User: The target is a PorT family protein from Sphingobacteriaceae.

Target sequence: MNSRLCFFLLCFRSCLPCKAQMYYENNPRTFKGLLSAGLNGSQIDGDGPAGYHSWGFTGGIGTAVQWHRNISTSIELLYSQRGSVQKGEMKNGAVERFKINTDYIEMPVCLNVNDNKALTVGVGISPAVLLNYRIAYQLTDAATGTVNTTPPVCLANPMKEYDVSGLVKMQFRCFRSLSIGAKYQYSLISLRPPCEGDTRANGQYHNVIGFYLQYKI

Starting minibinder: SEEPLFVEILYLNGSHYLIIFFRRDGEYRLRVRRLEDGEEIEGPADNDPHPSAKVLYYISILEARR

Structure prediction before any mutation:
């Protein structure tokens, strides 16, 4: 049985014997502060290209509440960059290039389960509002080098000003207050109609894998 | 005549901007149009194929015209 008195007495001079086994706190409804920073690798499903070639930053603050020794709920407020990149692909005798960058403020709400050591896994839903976006487009005829800058309708249509995504995450506590993690995030609603000639007829969706550091206050 | 190089669609401050980067008579130029009202400005660009700072400058002029 770990106790808070034992933890306090040992942390002052030498808490090393308890360190490896004192991962969780048996103190329900204690709010803990969170700081997060990381990188996103992203794509947009339904815009043609595959692969996580668009990179962006994410970071922000949050809070977590421990309900049981193994179960917590967290809510964060994050800045998140997502997008898609087509670096150059032959289409009908022309090379198509485009880059989509989107910036969001999102509020992930997660249910987290830990193993009382270092590993935490979580699932959640993240509503987001769009701050801005940028789409750059170019189509170059392979034979003549002539450039066409008219984007297809699927790229020209305005994006929705909001998104809601589902996420799963896994994180490891590296130090007492510091964790490293990875998350997978996918839009639950369409961002806009699908591109013409797209093999998916269901619309466009953010598809994001993130790697982050989290600091508990 | 005009040689277009790329186009950008930018959503910023609740407005959509269409930006055309092109080359005319050996000079790089930008054309920026606010899609909501059709207000447009064209001017010189830097000798950089992708001059983001100039785009923001022309957008600021369009915002000042409100």
């Amino acid at each position: 049985m770990n106790s808070r008195l034992c933890f306090f007495l040992l942390c002052f001079r030498s808490c090393l014997p308890c360190k490896a086994q004192m991962y969780y706190e048996n103190n329900p409804r204690t709010f803990k502060g969170l700081l997060s920073a990381g990188l996103n690798g992203s794509q947009i499903d339904g815009d043609g290209p595959a692969g996580y070639h668009s990179w962006g930053f994410t970071g922000g603050i949050g809070t977590a509440v421990q309900w049981h020794r193994n179960i917590s709920t967290s809510i964060e407020l994050l800045y998140s960059q997502r997008g898609s990149v087509q670096k150059g692909e032959m289409k009908n005798g022309a090379v198509e290039r485009f880059k989509i960058n989107t910036d969001y403020i999102e509020m992930p709400v997660c249910l987290n389960v830990n193993d009382n050591k270092a590993l935490t896994v979580g699932v959640g839903i993240s509503p987001a509002v769009l701050l801005n976006y940028r789409i750059a487009y170019q189509l170059t005829d392979a034979a003549t080098g002539t450039v066409n800058t008219t984007p297809p309708v699927c790229l020209a249509n305005p994006m929705k000003e909001y998104d809601v995504s589902g996420l799963v995450k896994m994180q490891f506590r590296c130090f007492r207050s510091l964790s490293i993690g990875a998350k997978y995030q996918y839009s639950l609603i369409s961002l806009r109609p699908p591109c013409e000639g797209d093999t998916r007829a269901n619309g466009q969706y953010h598809n994001v894998i993130g790697f982050y550091l989290q600091y508990k206050i | 005549s005009e040689e277009p190089l790329f186009v950008e669609i930018l959503y910023l401050n609740g407005s959509h901007y269409l930006i055309i980067f092109f080359r005319r008579d050996g000079e790089y130029r930008l054309r920026v149009r606010r899609l909501e009202d059709g207000e447009e400005i064209e001017g010189p660009a830097d000798n950089d194929p992708h001059p983001s700072a100039k785009v923001l400058y022309y957008i600021s002029i369009l915002e000042a015209r409100r």

All structures and binding outcomes here are computed by a model, not measured.

In the binder's first strand, Leu5 makes a backbone hydrogen bond to the target's Gln138. Does Leu5Thr gain or lose affinity?

Expert: It gains predicted affinity and becomes the template, the design to beat. The bond remains, and the binder's Phe6 and Glu8 add contacts with the target's Gln138 and Ile135, respectively. Threonine favors strands, which may help seat this one.

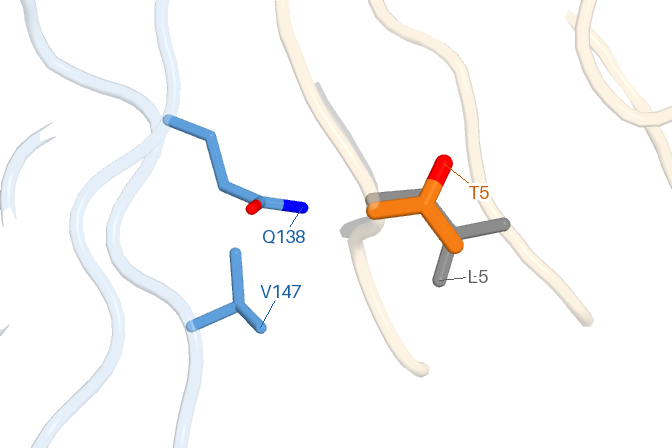
Leu5Thr beside Gln138 and Val147, with the old side chain gray, the new one orange and target residues blue. The close-ups each come from a single predicted structure, whose polar contacts are dashed; the text counts only contacts that most of the models share.

User: Binder residues Val7, Ile9 and Tyr11 pair backbones with the target's Tyr137, Ile135 and Tyr133. Tyr11 also hydrogen-bonds to target Glu161, and Leu12 grazes target Asn132. Should a variant with Val7Ile, Ile9Phe, Tyr11Phe and Leu12Tyr bind worse than the template?

Expert: Yes, far worse in the prediction, with no reliable placement on the target. Extra bulk may crowd the paired strands, and phenylalanine lacks Tyr11's hydroxyl, but no single cause is isolated.

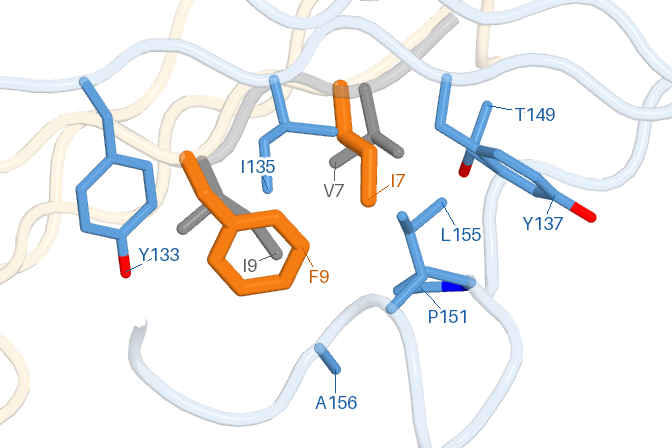
Ile9Phe and Val7Ile near the target's Ile135, Tyr137 and Ala156.

User: The binder's Leu10 lies against target Arg134. Its second-strand His16 hydrogen-bonds to target Tyr133 and touches Pro158. Is Leu10Trp with His16Tyr beneficial?

Expert: No, the pair is predicted to be highly detrimental, leaving the binding mode uncertain. Both side chains grow, and either could be responsible.

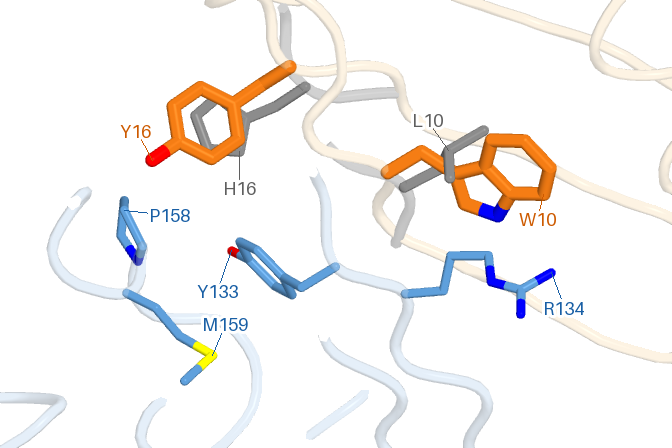
His16Tyr and Leu10Trp with the target's Tyr133, Arg134 and Pro158.

User: How would you classify Leu10Trp alone, at that Arg134 contact?

Expert: Strongly affinity-reducing, according to the model, which finds no convincing complex. Tryptophan can stack against arginine, but this template may not accommodate the large ring.

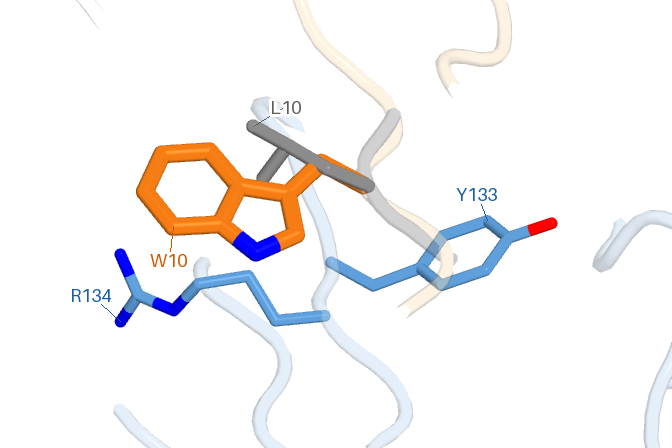
Leu10Trp beside the target's Tyr133 and Arg134.

User: How would His16Tyr alone, beside the target's Tyr133 and Pro158, change the interaction?

Expert: It is expected to weaken it greatly, again without a dependable pose. In this template, the longer ring may sacrifice histidine's hydrogen bond without finding a compensating fit.

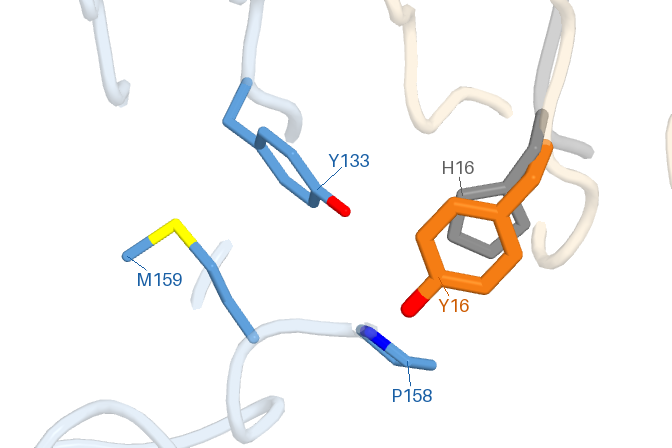
His16Tyr with the target's Tyr133, Pro158 and Met159.

User: The binder's Phe6 rests on target Gln138, and Leu12 skims Asn132. Would ordering Phe6Leu with Leu12Asn give me a better binder?

Expert: No, a roughly equivalent one by prediction, so the template stays. Leu6 only brushes target residues 136 to 138 and Thr149, Asn12 remains marginal, and Glu8 loses its Ile135 contact. Neither replaced side chain seems essential.

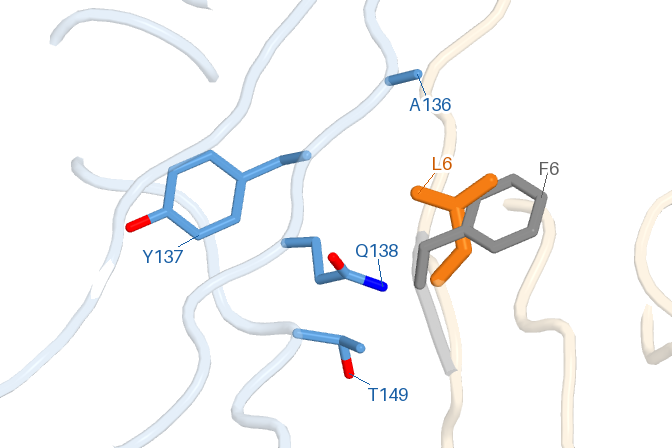
Phe6Leu near the target's Ala136, Tyr137, Gln138 and Thr149.

User: The binder's Val7 side chain contacts target Tyr137 and Thr149, while His16 bonds to Tyr133. Does Val7Gly with His16Tyr gain or lose affinity?

Expert: It gains a great deal of predicted affinity and becomes the template. Gly7 keeps the backbone pairing, and Tyr16 sits against Tyr133 and Pro158. The binder's Ile9 and Leu18 now reach Tyr137, and Ile9 also meets Leu155, though Glu8 leaves Ile135.

Since His16Tyr alone fares badly, Val7Gly makes the difference, though it may need Tyr16 alongside. Removing the valine probably lets the target's Tyr137 ring settle among the binder's hydrophobic side chains.

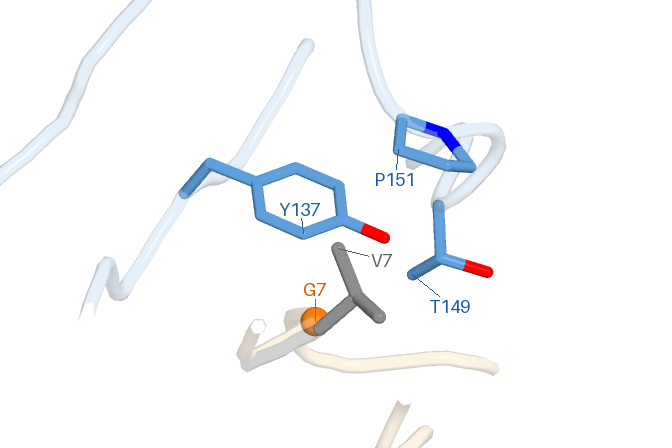
Val7Gly near the target's Tyr137, Thr149 and Pro151.

User: In the binder, Gly7 pairs with target Tyr137, Glu8 forms a salt bridge with Arg134, Tyr11 contacts Leu130, Asn132, Tyr133 and Glu161, and Ile20 touches Thr149. Should Gly7Gln, Glu8Phe, Tyr11Trp and Ile20Leu together bind worse?

Expert: Yes, predicted binding is far worse, with no trustworthy pose. Glutamine may refill the space glycine opens, while the salt bridge and Tyr11's hydroxyl are also removed. These effects cannot be separated.

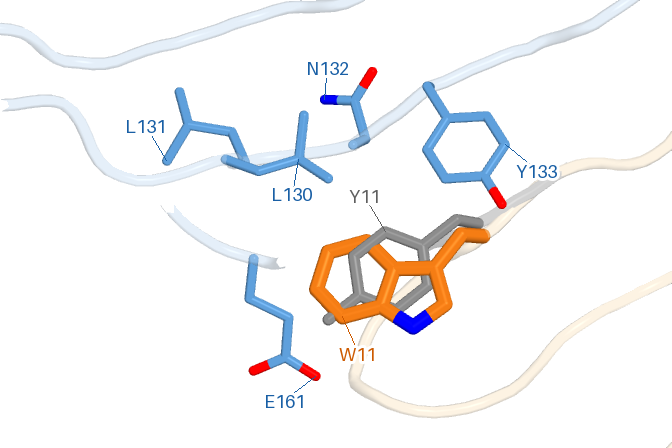
Tyr11Trp, laid onto the earlier design's pose, near the target's Leu130, Asn132, Tyr133 and Glu161.

User: The binder's second-strand Leu18 nestles against target Tyr137 and Pro151. Can Leu18Met be regarded as beneficial?

Expert: No, it is computed to be very detrimental. Met18 gives up both contacts and only grazes Thr150, while Ile9 trades target Leu155 for Pro151. Branched leucine seems to fill this spot better than flexible methionine.

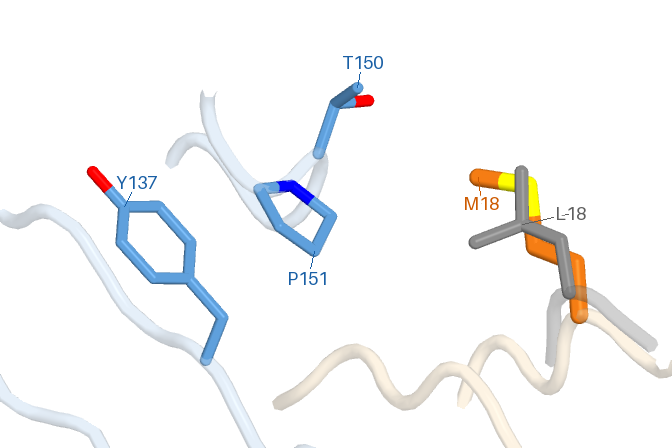
Leu18Met with the target's Tyr137, Thr150 and Pro151.

User: The binder's Thr5 bonds to target Gln138 through the backbone, and its loop residue Leu35 has no steady target contact. Is Thr5Leu with Leu35Glu affinity-enhancing, affinity-reducing or neutral?

Expert: About neutral in the model, so the template is unchanged. Leu5 keeps the bond, which needs no particular side chain, and Glu35 makes no lasting contact. Threonine's earlier advantage may depend on context.

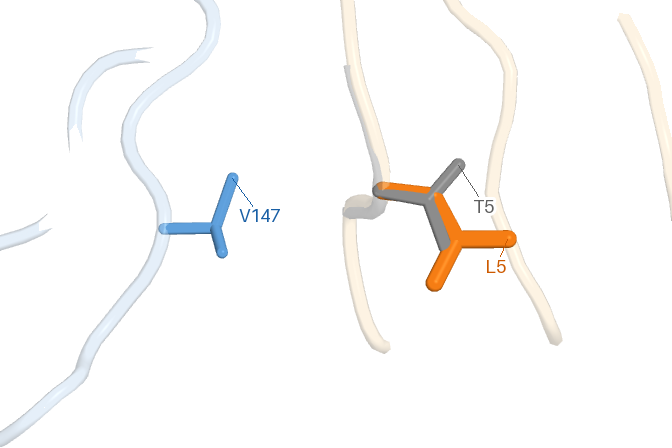
Thr5Leu beside the target's Val147.

User: How would Leu18Tyr, at that contact with the target's Tyr137 and Pro151, change the interaction?

Expert: It would weaken predicted binding sharply. Tyr18 hydrogen-bonds to target Thr149 and Thr150 instead. The binder's Ile9 loses Tyr137 and Leu155, and Ile20 loses Thr149, although Ile9 gains Pro151 and Phe6 gains Ala136. New polar bonds apparently cannot repay the disrupted hydrophobic packing.

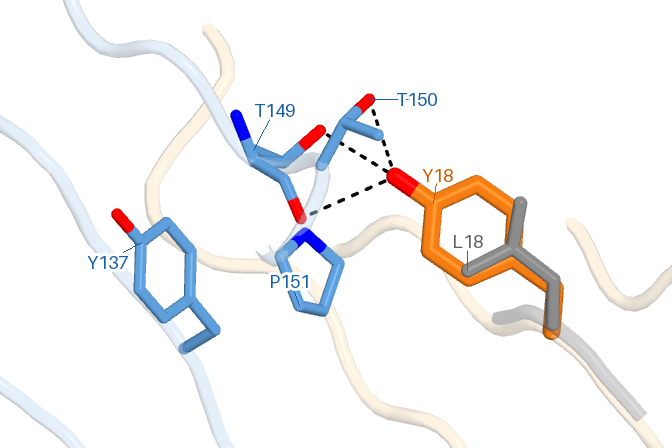
Leu18Tyr among the target's Tyr137, Thr149, Thr150 and Pro151.

User: The binder's Ile9 touches target Tyr137, Leu155 and Ala156, while Tyr11 covers Leu130, Asn132 and Tyr133 and bonds to Glu161. Would ordering Ile9Val with Tyr11Ser give me a better binder?

Expert: No, a far worse one is predicted, with no clear docking position. Both side chains shrink, which probably removes buried surface, though their shares are unknown.

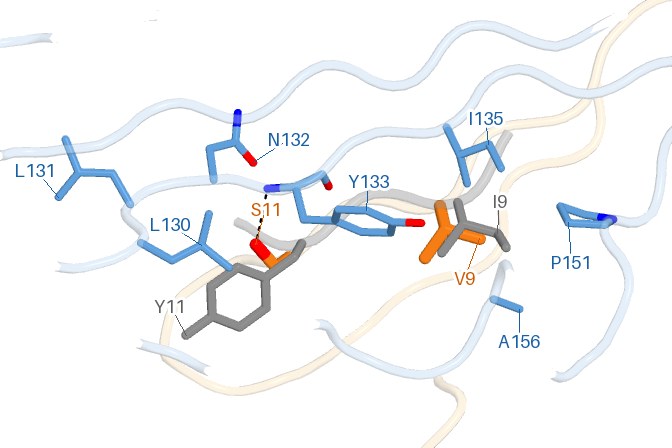
Ile9Val and Tyr11Ser near the target's Leu130, Tyr133, Ile135 and Ala156.

User: The binder's Pro4 skims target Val147 and Thr149, Glu8 pairs with Arg134, and Ile9 and Leu18 both contact Tyr137. Do Pro4Phe, Glu8Ile, Ile9Thr and Leu18Glu together gain or lose affinity?

Expert: They lose much predicted affinity, and no credible pose emerges. Polar residues at 9 and 18 likely suit the hydrophobic patch poorly, but the other substitutions could contribute.

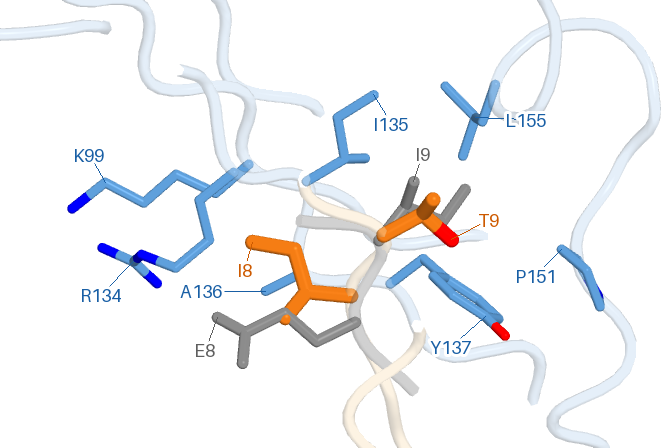
Ile9Thr and Glu8Ile, laid onto the earlier design's pose, near the target's Arg134, Ile135 and Tyr137.

User: The binder's Thr5 and Phe6 meet target Gln138, Leu10 meets Arg134, and second-strand Phe21 has no steady target contact. Should Thr5Leu, Phe6Tyr, Leu10Trp and Phe21His together bind worse?

Expert: No, this variant is predicted to bind better and becomes the template. Leu5 and Tyr6 keep the Gln138 contacts, Trp10 lies against Arg134, and His21 stays out of the interface. Pro4 gains target Val147, Ile9 loses Leu155, and Glu8 loses Arg134, salt bridge included.

Tryptophan may take over at the arginine through cation–π stacking, but no substitution can be credited alone. Its earlier poor showing suggests that it depends on the surrounding sequence.

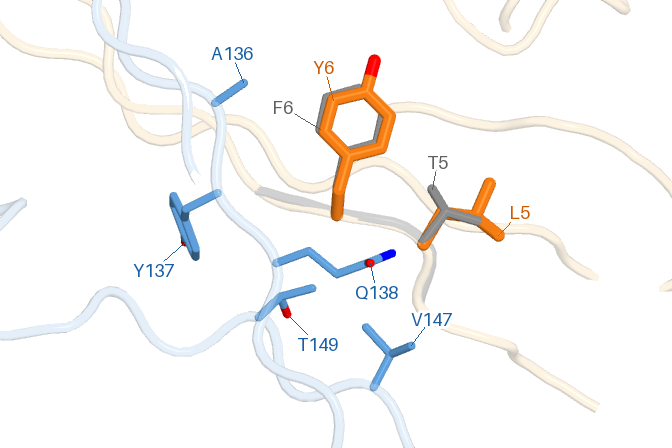
Phe6Tyr and Thr5Leu near the target's Ala136, Gln138 and Val147.

User: The binder's Glu8 now touches target Ala136, Tyr11 still bonds to Glu161, Leu12 grazes Asn132, and Leu18 contacts Pro151. Are Glu8His, Tyr11Asp, Leu12Asn and Leu18Gly beneficial together?

Expert: No, they are highly detrimental in the prediction, and the complex is unresolved. Asp11 may repel Glu161, and Gly18 has no side chain to offer Pro151, though neither is tested alone.

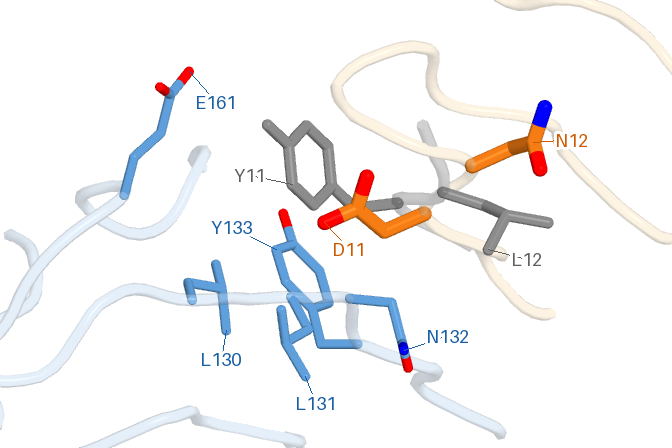
Tyr11Asp and Leu12Asn, laid onto the earlier design's pose, near the target's Asn132, Tyr133 and Glu161.

User: How would you classify Glu8Phe alone, at that Ala136 contact?

Expert: Strongly affinity-reducing in the model, with no reliable pose. The template already lacks the salt bridge, so the contacts do not explain this well. Crowding or lost charge attraction near Arg134 is possible.

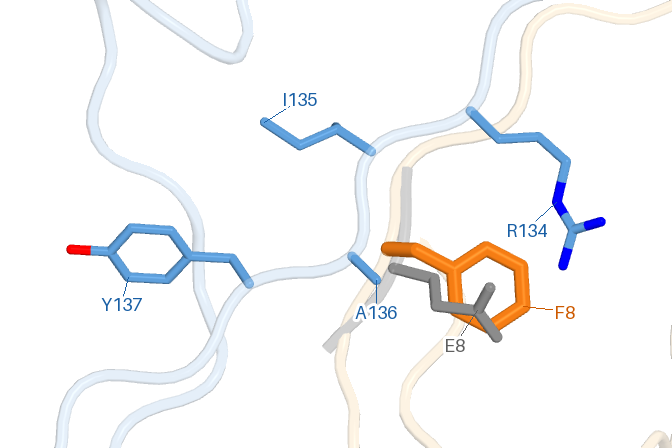
Glu8Phe beside the target's Arg134, Ile135, Ala136 and Tyr137.

User: Which design is best overall, and what does this target want?

Expert: The best carries Phe6Tyr, Val7Gly, Leu10Trp, His16Tyr and Phe21His, with position 5 back to leucine. Its modelled interface is confident, and it is predicted to bind far better than the starting design.

Final sequence: SEEPLYGEIWYLNGSYYLIIHFRRDGEYRLRVRRLEDGEEIEGPADNDPHPSAKVLYYISILEARR

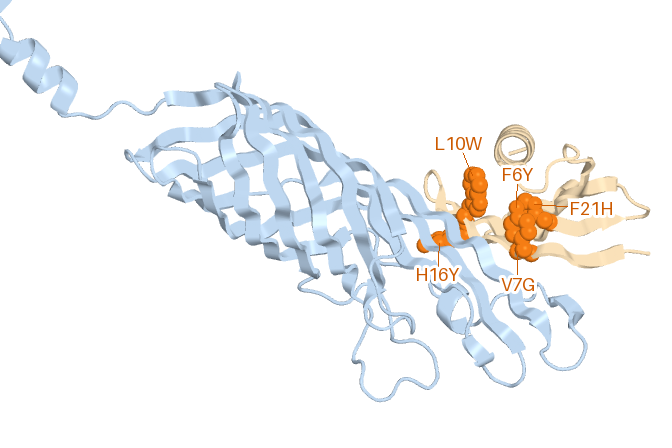
The whole final complex, with the target pale blue, the binder pale orange and side chains that differ from the start as orange spheres.

The predictions favor a binder strand whose positions 5, 7, 9 and 11 make backbone bonds to the target's Gln138, Tyr137, Ile135 and Tyr133. They favor glycine at 7, apparently making room for Tyr137, together with tyrosine at 16 against Tyr133 and Pro158. Branched hydrophobic Ile9, Leu18 and Ile20 cover the target's Tyr137, Ala156, Pro151 and Thr149. Tyr11 supplies a ring for Leu130 and a hydroxyl for Glu161, although positions 9, 11 and 20 are only changed in combinations.

Positions 5, 6 and 12 look more tolerant. The predictions argue against methionine or tyrosine at 18, phenylalanine in place of Glu8, and adding Trp10 or Tyr16 to the Val7 template, where each fares badly.